The target was a cystatin-B-like protein from Anura.

Target sequence (residues named without a prefix): MAMVGGLGKSKPADEALQTLCDQVRPEVEAREGRTFSTFTAVECKTQVVSGTNYFIKVQVSDDEFIHVRVHKALPHEQGKLTLSACQGGKTKQDEILHF

Starting antibody Fv (heavy chain H:, light chain L:, each numbered sequentially): VH: QVQLQQSGADLVRPGASVKLSCTASGFTYNRPYIHWVKQRPEQGLEWIGRIKIGNGKLKYAPKFQDKATLTADTSSNTAYLQLSSLTSEDTAVYYCGRVGIEASWGQGTTLTVSS VL: DIVMTQSQKLMSTSVGDRVSITCKASQIIEERVAWYQQKPGQSPKPLIYLSSKRQTGVPDRFTGSGSGTDFTLTINNVQSDDLADYFCLQQKSDPPTFGAGTKLELK

Predicted starting complex, target first:
């Protein structure tokens, strides 16, 4: 179900988002069941919870994208990153929706 | 949780082709990559390739590009490994499997190539 | 291709012992190693992924460690049911490649 009211606007990826993606990349590969040759964050939407949910569009080849959800805990929990979900088989044009 | 059921043992002649199957069941929210592996006692385990059920995205090991053809049928959740121009070197047990988190493997299919 | 070397082909042990099985990669693969158990006539059973994470249902006496090129599967309190072949698998770079295996047997 898409939660339009729960997700912020899509923003282009920056260096900080890429660093976050790099930390969860091994687990994304484990969930997808394969290694990736590239793993480039291209855009994200955020949702404020206890911490932040990042819904990230990641490019894994020229024409292949995946959507990943990562939870970043509050600072008092040291901003711990948790890979919450992955959706493979996306295209560049697929909008990031709640999942 | 994901279970992989492979087709039964096969005995074939050199030069023929064979098509092995691997049917996935269980709870998933994404259709998995199915990996294929060849096992011979003296050569150990060799990765043949992988295919994602659902969109057919695939990759072959270079060694098997001219031997193996991977296909999938989304409606039956089944992956196929076709082996062509069979020789005695193709005699092996073939496994399909899911790797990574919640990894699982099928029971194996024994292929015997004999004149 | 990345070569995974298991230098010990055969290891002898006793029930209750602690055994360490090693695997060395020909280049840095970080933590992208899985471990598998295989008994005669059976398919490989997954034990460990990402060097140290246990698959569901695997007893905690199986532990994995290592990053970079040197990896270890440790079996604490060996049981008779643990007698099998053990293989490492690298998943850093295609094609994924397996070690040749280490057979664990009783003294």
């Amino acid at each position: 179900m898409a939660m339009v009211g729960g997700l912020g606007k899509s923003k282009p990826a920056d260096e900080a988002l890429q660093t976050l993606c790099d930390q969860v990349r091994p687990e994304v590969e484990a969930r997808e069941g394969r290694t990736f040759s590239t793993f480039t964050a291209v855009e994200c939407k955020t949702q404020v919870v206890s911490g932040t949910n990042y819904f990230i569009k990641v490019q894994v080849s020229d024409d292949e994208f995946i959507h990943v959800r990562v939870h970043k805990a509050l600072p008092h929990e040291q901003g711990k990153l948790t890979l919450s979900a992955c959706q493979g088989g996306k295209t560049k044009q697929d909008e990031i929706l709640h999942f | 949780q994901v279970q992989l059921q492979q087709s039964g043992a096969d005995l074939v002649r050199p030069g023929a082709s064979v098509k092995l199957s691997c049917t996935a069941s269980g709870f998933t929210y994404n259709r998995p990559y199915i990996h294929w592996v060849k096992q011979r006692p003296e050569q150990g385990l060799e990765w043949i390739g992988r295919i994602k059920i659902g969109n057919g995205k695939l990759k072959y090991a270079p060694k098997f590009q001219d031997k193996a053809t991977l296909t999938a049928d989304t409606s039956s959740n089944t992956a196929y490994l076709q082996l062509s121009s069979l020789t005695s070197e193709d005699t092996a047990v073939y496994y399909c499997g899911r790797v990574g988190i919640e990894a699982s493997w099928g029971q194996g299919t024994t292929l015997t190539v004999s004149s | 291709d990345i070569v995974m070397t298991q230098s010990q082909k055969l290891m002898s042990t006793s029930v209750g012992d602690r055994v360490s099985i090693t695997c060395k990669a020909s280049q840095i693969i970080e933590e992208r190693v899985a471990w598998y158990q295989q008994k005669p006539g059976q398919s490989p059973k997954p034990l460990i992924y990402l060097s140290s994470k246990r698959q569901t249902g695997v007893p905690d006496r199986f532990t994995g460690s290592g990053s970079g090129t040197d990896f270890t599967l440790t079996i604490n309190n060996v049981q008779s049911d643990d007698l099998a072949d053990y293989f490492c698998l690298q998943q850093k770079s295609d094609p994924p490649t397996f070690g040749a295996g280490t057979k664990l047997e009783l003294k």

Every structure and effect on binding described here came from computation, not experiment.

## Candidate 1

H:Y33D/H:I101L/L:L50G sharply reduced predicted binding relative to the starting design, which remained the template. Originally, H:Tyr33 hydrogen-bonded to Arg34, H:Ile101 lay against Ala30 and Arg31, and L:Leu50 covered Pro26 and Ala30. The mutant could not be placed reliably on the target, so no single mutation could be blamed.

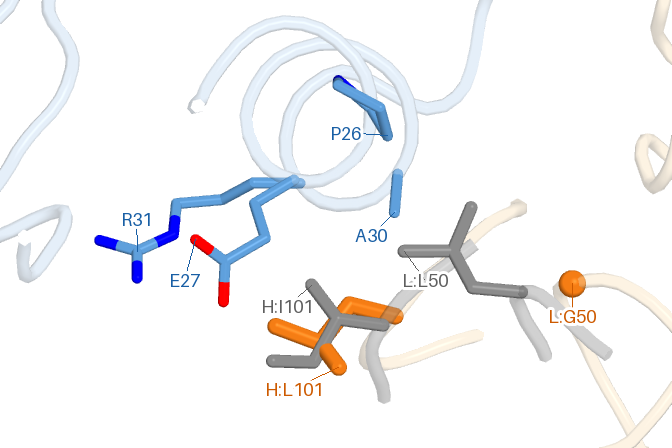
H:I101L/L:L50G beside Pro26, Glu27, Ala30 and Arg31, with old side chains gray, new ones orange and target residues blue. Throughout, dashed lines are the polar contacts of just the one model drawn; the discussion ignores those that don't recur across predictions.

## Candidate 2

L:R32Y left predicted binding essentially unchanged. L:Arg32 had touched Pro26 and formed a salt bridge with Glu29, but sat near the likewise positive Arg25. Tyrosine hydrogen-bonded to Glu29 and rested against Pro26, Glu29 and Thr35, while H:Lys57 gained a salt bridge with Glu64. Reduced repulsion and the new contacts may have merely offset the lost charge pair. The template stayed.

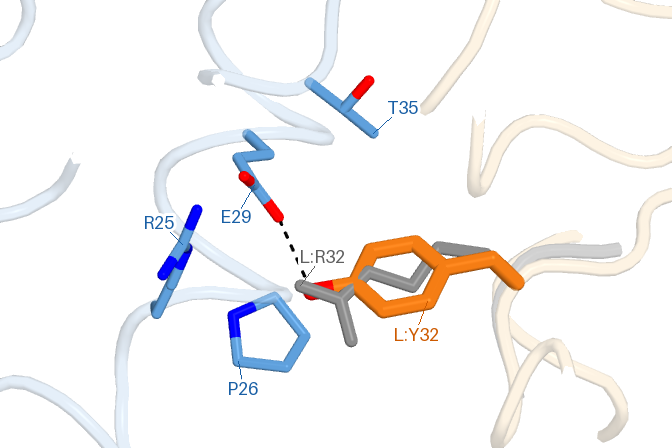
L:R32Y among Arg25, Pro26, Glu29 and Thr35.

## Candidate 3

L:L50I/L:Q91A/L:S93T underperformed in silico and was dropped. L:Ile50 kept leucine's contacts and added Glu27, and the other two positions only grazed Thr35 before and after. H:Lys57 again paired with Glu64, but the L:Lys92 backbone lost its hydrogen bond to Thr35, a possible cost that could not be traced to one mutation.

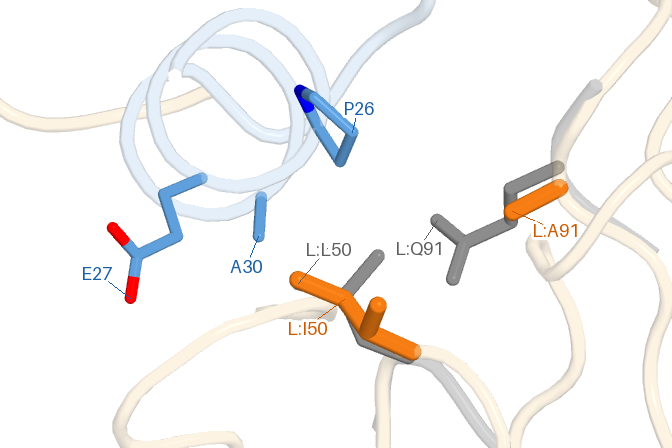
L:L50I/L:Q91A with Pro26, Glu27 and Ala30.

## Candidate 4

With H:V99S/H:G100F/L:R32L, predicted affinity was far lower, and the template was retained. H:Val99 had nestled against Gly33, H:Gly100 had skimmed Ala30, and L:Arg32 had paired with Glu29. No dependable complex emerged. Phenylalanine may have crowded a loop built around glycine, but the other mutations could also have contributed.

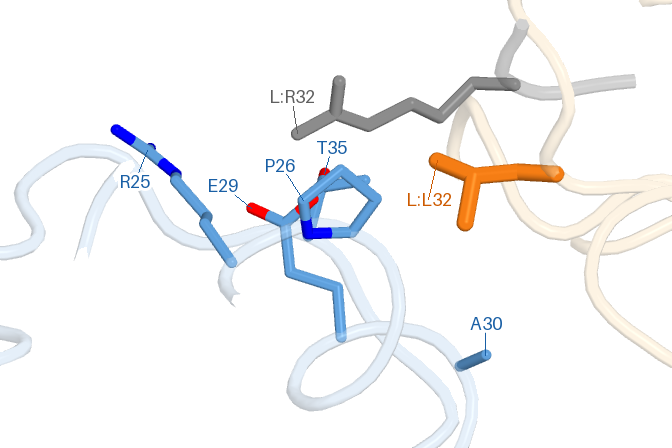
L:R32L near Arg25, Pro26, Glu29, Ala30 and Thr35.

## Candidate 5

L:L50Q was predicted to diminish binding and was discarded. Glutamine hydrogen-bonded to the Pro26 backbone but gave up leucine's packing against Ala30. L:Glu31 and L:Arg32 also lost their packing with Pro26, and L:Lys92 its bond to Thr35. New heavy-chain contacts with Arg31 and Glu32 did not compensate, suggesting that the nonpolar patch of Pro26 and Ala30 suited leucine better than an amide.

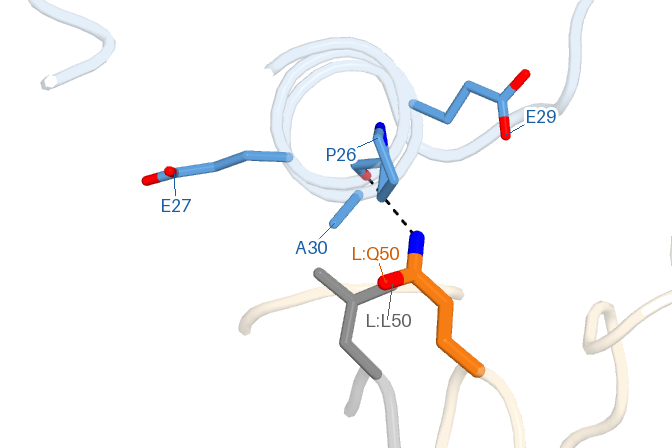
L:L50Q facing Pro26, Glu27, Glu29 and Ala30.

## Candidate 6

H:N30Q/H:R50Q/H:K57D underperformed badly in silico and was set aside. H:Gln30 reached Gly88 and the Gly89 backbone, whereas asparagine had only brushed Glu32. H:Gln50 removed a positive charge near Arg34 but sacrificed the packing there, and the L:Lys92 bond to Thr35 disappeared. H:Asp57 replaced a salt bridge to Asp63 with a negative charge beside Glu64, a plausible penalty on this acidic surface, though not one tested alone.

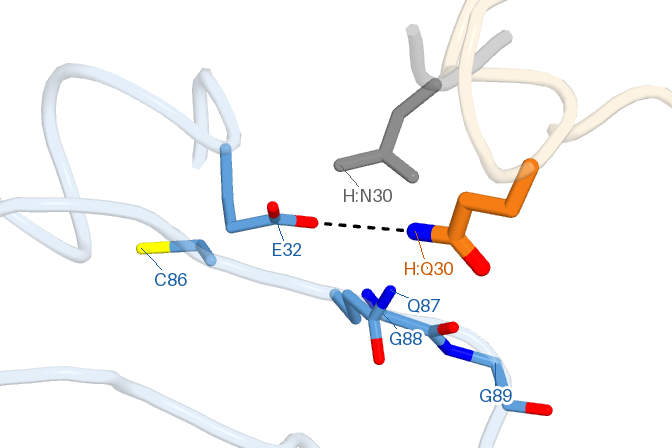
H:N30Q with Glu32, Cys86, Gln87, Gly88 and Gly89.

## Candidate 7

H:I101F improved predicted binding and entered the template. Like isoleucine, this CDR-H3 phenylalanine made a backbone-to-backbone hydrogen bond with Ala30 and leaned on Ala30 and Arg31. Elsewhere, the backbones of H:Tyr33 and Glu32 gained a hydrogen bond. The broader ring probably covered the same stretch of target helix more fully.

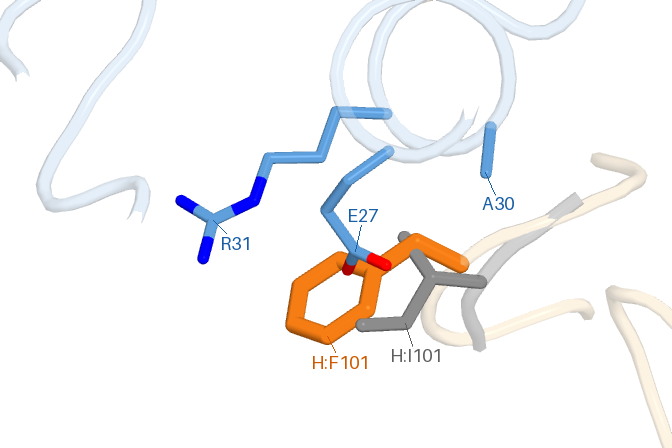
H:I101F beside Glu27, Ala30 and Arg31.

## Candidate 8

After H:P32N, predicted affinity was much lower than the new template's, so proline stayed. It had made only glancing contact with Arg31 and Glu32, and asparagine grazed just Arg31. The backbone bond between H:Tyr33 and Glu32 vanished, but these small changes did not explain so large an effect.

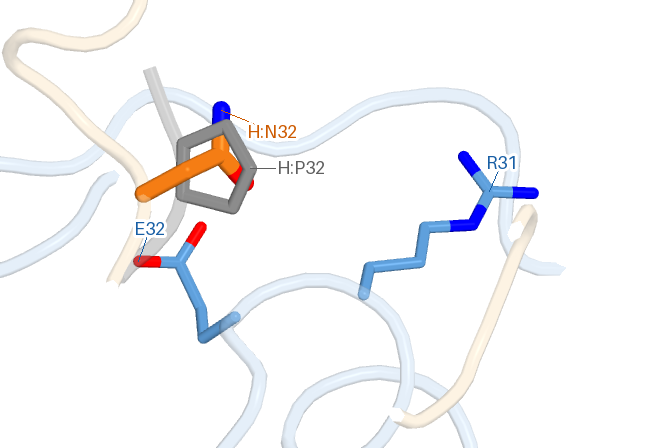
H:P32N near Arg31 and Glu32.

## Candidate 9

H:I34V/H:K52R/L:R32Y outperformed the template in silico and replaced it. H:Arg52 preserved lysine's salt bridge with Glu32 and also reached Gly88. L:Tyr32 repeated its contacts from candidate 2, while neither H:Ile34 nor H:Val34 consistently met the target. Since the tyrosine alone had been neutral earlier, arginine's reach was a plausible contributor, although the combination may have mattered.

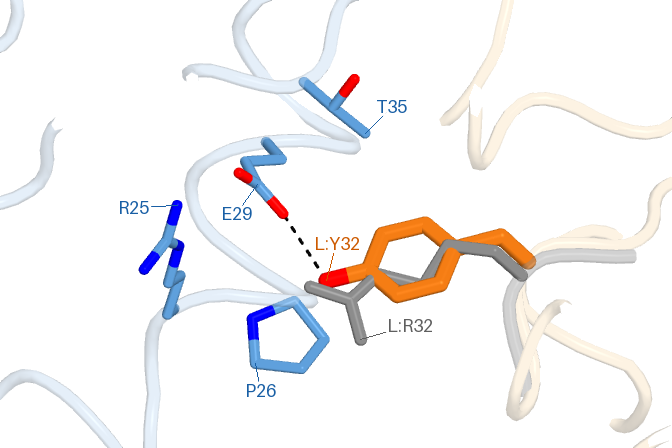
L:R32Y with Arg25, Pro26, Glu29 and Thr35.

## Candidate 10

H:R31N/H:P32I/L:S51A was predicted to boost binding, and all three mutations were carried forward. H:Asn31 newly brushed Gly88 and Gly89, H:Ile32 gave up proline's contact with Glu32, and L:Ala51, like serine, had no lasting contact. The main gain was indirect: H:Tyr29 settled against Gln87 and Gly88 and hydrogen-bonded to the Gly88 backbone. A rearranged CDR-H1 may have outweighed the loss of the backbone bond between H:Tyr33 and Glu32.

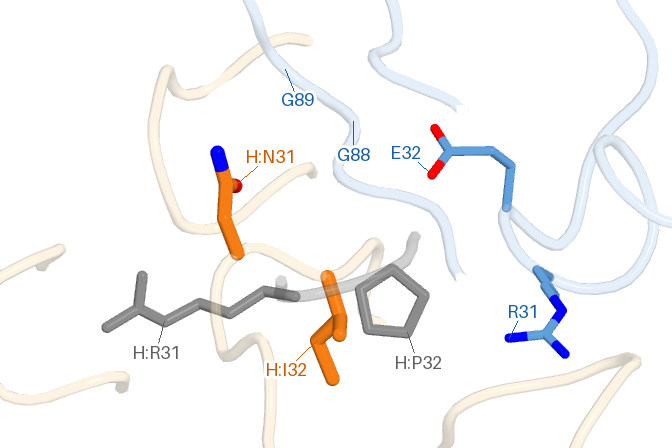
H:R31N/H:P32I with Arg31, Glu32, Gly88 and Gly89.

## Candidate 11

H:Y29F lowered predicted affinity and was not kept. Without the hydroxyl, the residue lost both its bond to Gly88 and its packing against Gln87 and Gly88. Contacts of H:Tyr33 with Glu64, H:Arg52 with Gly89 and H:Arg98 with Arg31 went too. The hydroxyl apparently anchored the ring and helped position its neighbors.

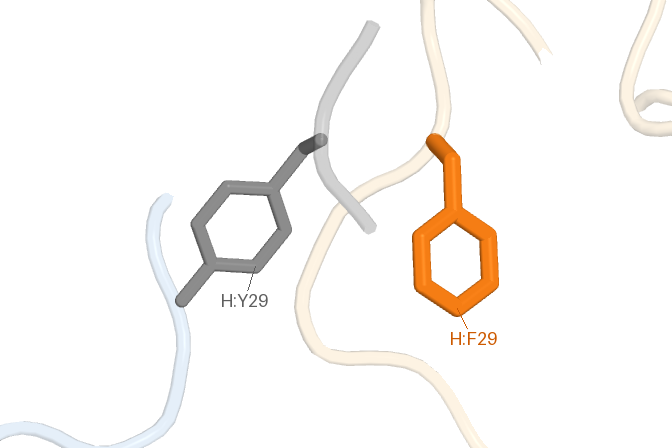
H:Y29F with the old binder superimposed on the new pose and no target residue near enough to draw.

## Candidate 12

For H:G100R/H:F101V/L:L50Y, predicted binding was greatly reduced, leaving the template in place. All three original residues had bordered Ala30, with H:Phe101 also against Arg31 and L:Leu50 against Pro26 and Glu27. The new binding geometry was too uncertain to interpret, but redistributing so much bulk around one helix may have spoiled the fit.

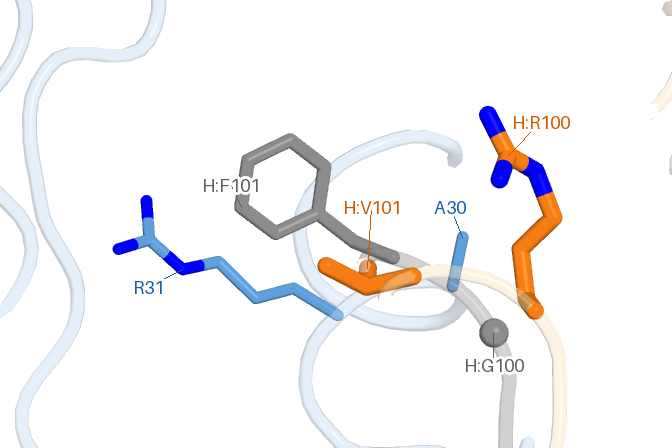
H:G100R/H:F101V near Ala30 and Arg31.

## Candidate 13

H:V99I/H:F101Y/L:E31I performed about as well as the template in silico and was not adopted. H:Ile99 still met Gly33, H:Tyr101 preserved phenylalanine's backbone bond and packing, and L:Ile31 touched Pro26 as lightly as glutamate had. The conservative CDR-H3 mutations seemed to be tolerated because they maintained the same contacts.

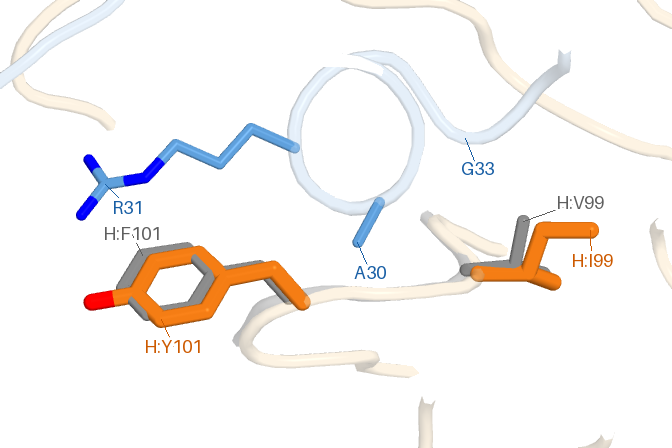
H:V99I/H:F101Y beside Ala30, Arg31 and Gly33.

## Candidate 14

L:Q91H reduced predicted binding, so glutamine was retained. It had lightly touched Gly33 and Thr35, and histidine added only faint contacts with Ala30 and Arg34. Meanwhile H:His35 lost its hydrogen bond to the Gly33 backbone, suggesting that the rigid ring disturbed an interaction made by the other chain.

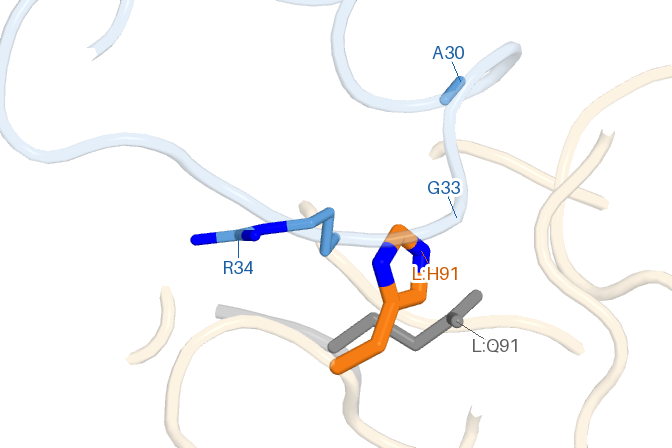
L:Q91H near Ala30, Gly33 and Arg34.

## Candidate 15

H:R52S/H:K57R/H:F101Y was predicted to diminish binding severely and was rejected. H:Arg57 formed salt bridges with Asp63 and Glu64, where lysine had simply rested against Glu64, and H:Tyr101 kept phenylalanine's contacts. However, the short H:Ser52 lost the Glu32 salt bridge and the packing with Gly88 and Gly89. H:Tyr29 also lost packing against Gly88, and H:Tyr33 its bond to Glu64. Removing H:Arg52 was the likeliest cause, though it was not isolated.

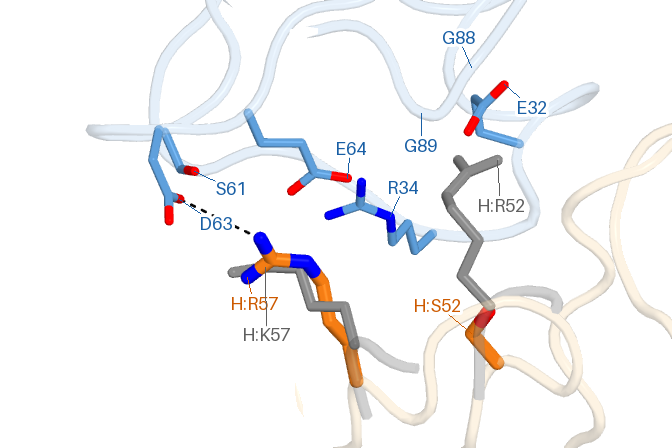
H:R52S/H:K57R with Glu32, Arg34, Asp63, Glu64, Gly88 and Gly89.

## What the predictions favored

Candidate 10 was the best overall, carrying H:R31N/H:P32I/H:I34V/H:K52R/H:I101F and L:R32Y/L:S51A. It far outperformed the starting design in silico, with a confidently modelled interface.

Final sequence: VH: QVQLQQSGADLVRPGASVKLSCTASGFTYNNIYVHWVKQRPEQGLEWIGRIRIGNGKLKYAPKFQDKATLTADTSSNTAYLQLSSLTSEDTAVYYCGRVGFEASWGQGTTLTVSS VL: DIVMTQSQKLMSTSVGDRVSITCKASQIIEEYVAWYQQKPGQSPKPLIYLASKRQTGVPDRFTGSGSGTDFTLTINNVQSDDLADYFCLQQKSDPPTFGAGTKLELK

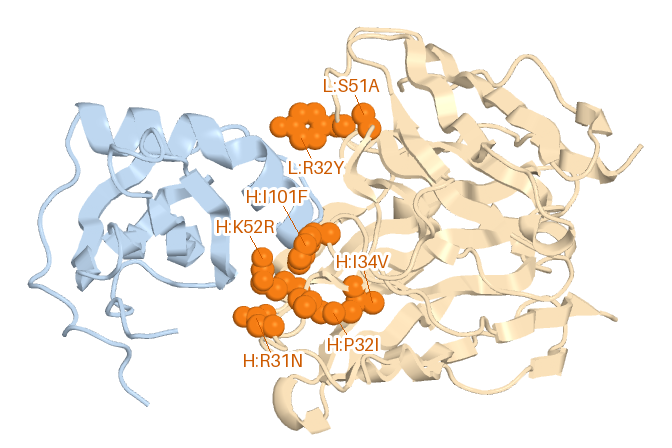
The whole final complex, with the target pale blue, the binder pale orange and side chains that differ from the start as orange spheres.

Along the target helix from Pro26 to Arg31, the predictions favored nonpolar and aromatic cover from L:Leu50, L:Tyr49 and a ring such as H:Phe101. Polar partners flanked this patch: L:Tyr32 for Glu29, L:Lys53 for Glu27 and H:Arg98 for the Arg31 backbone. In the following loop, H:His35 and H:Val99 held Gly33, H:Tyr33 and H:Arg50 met Arg34, and the L:Lys92 backbone bonded to Thr35.

Around Gly88, the predictions favored the hydroxyl-bearing ring of H:Tyr29 and, less certainly, the long, positive H:Arg52, which also paired with Glu32. They disfavored L:Gln50, L:His91, H:Asn32 and H:Phe29 individually. Combinations that put bulk at H:Gly100, shortened H:Arg52 or placed an acid beside Asp63 and Glu64 also fared poorly, and added contacts often failed to make up for disturbing established ones.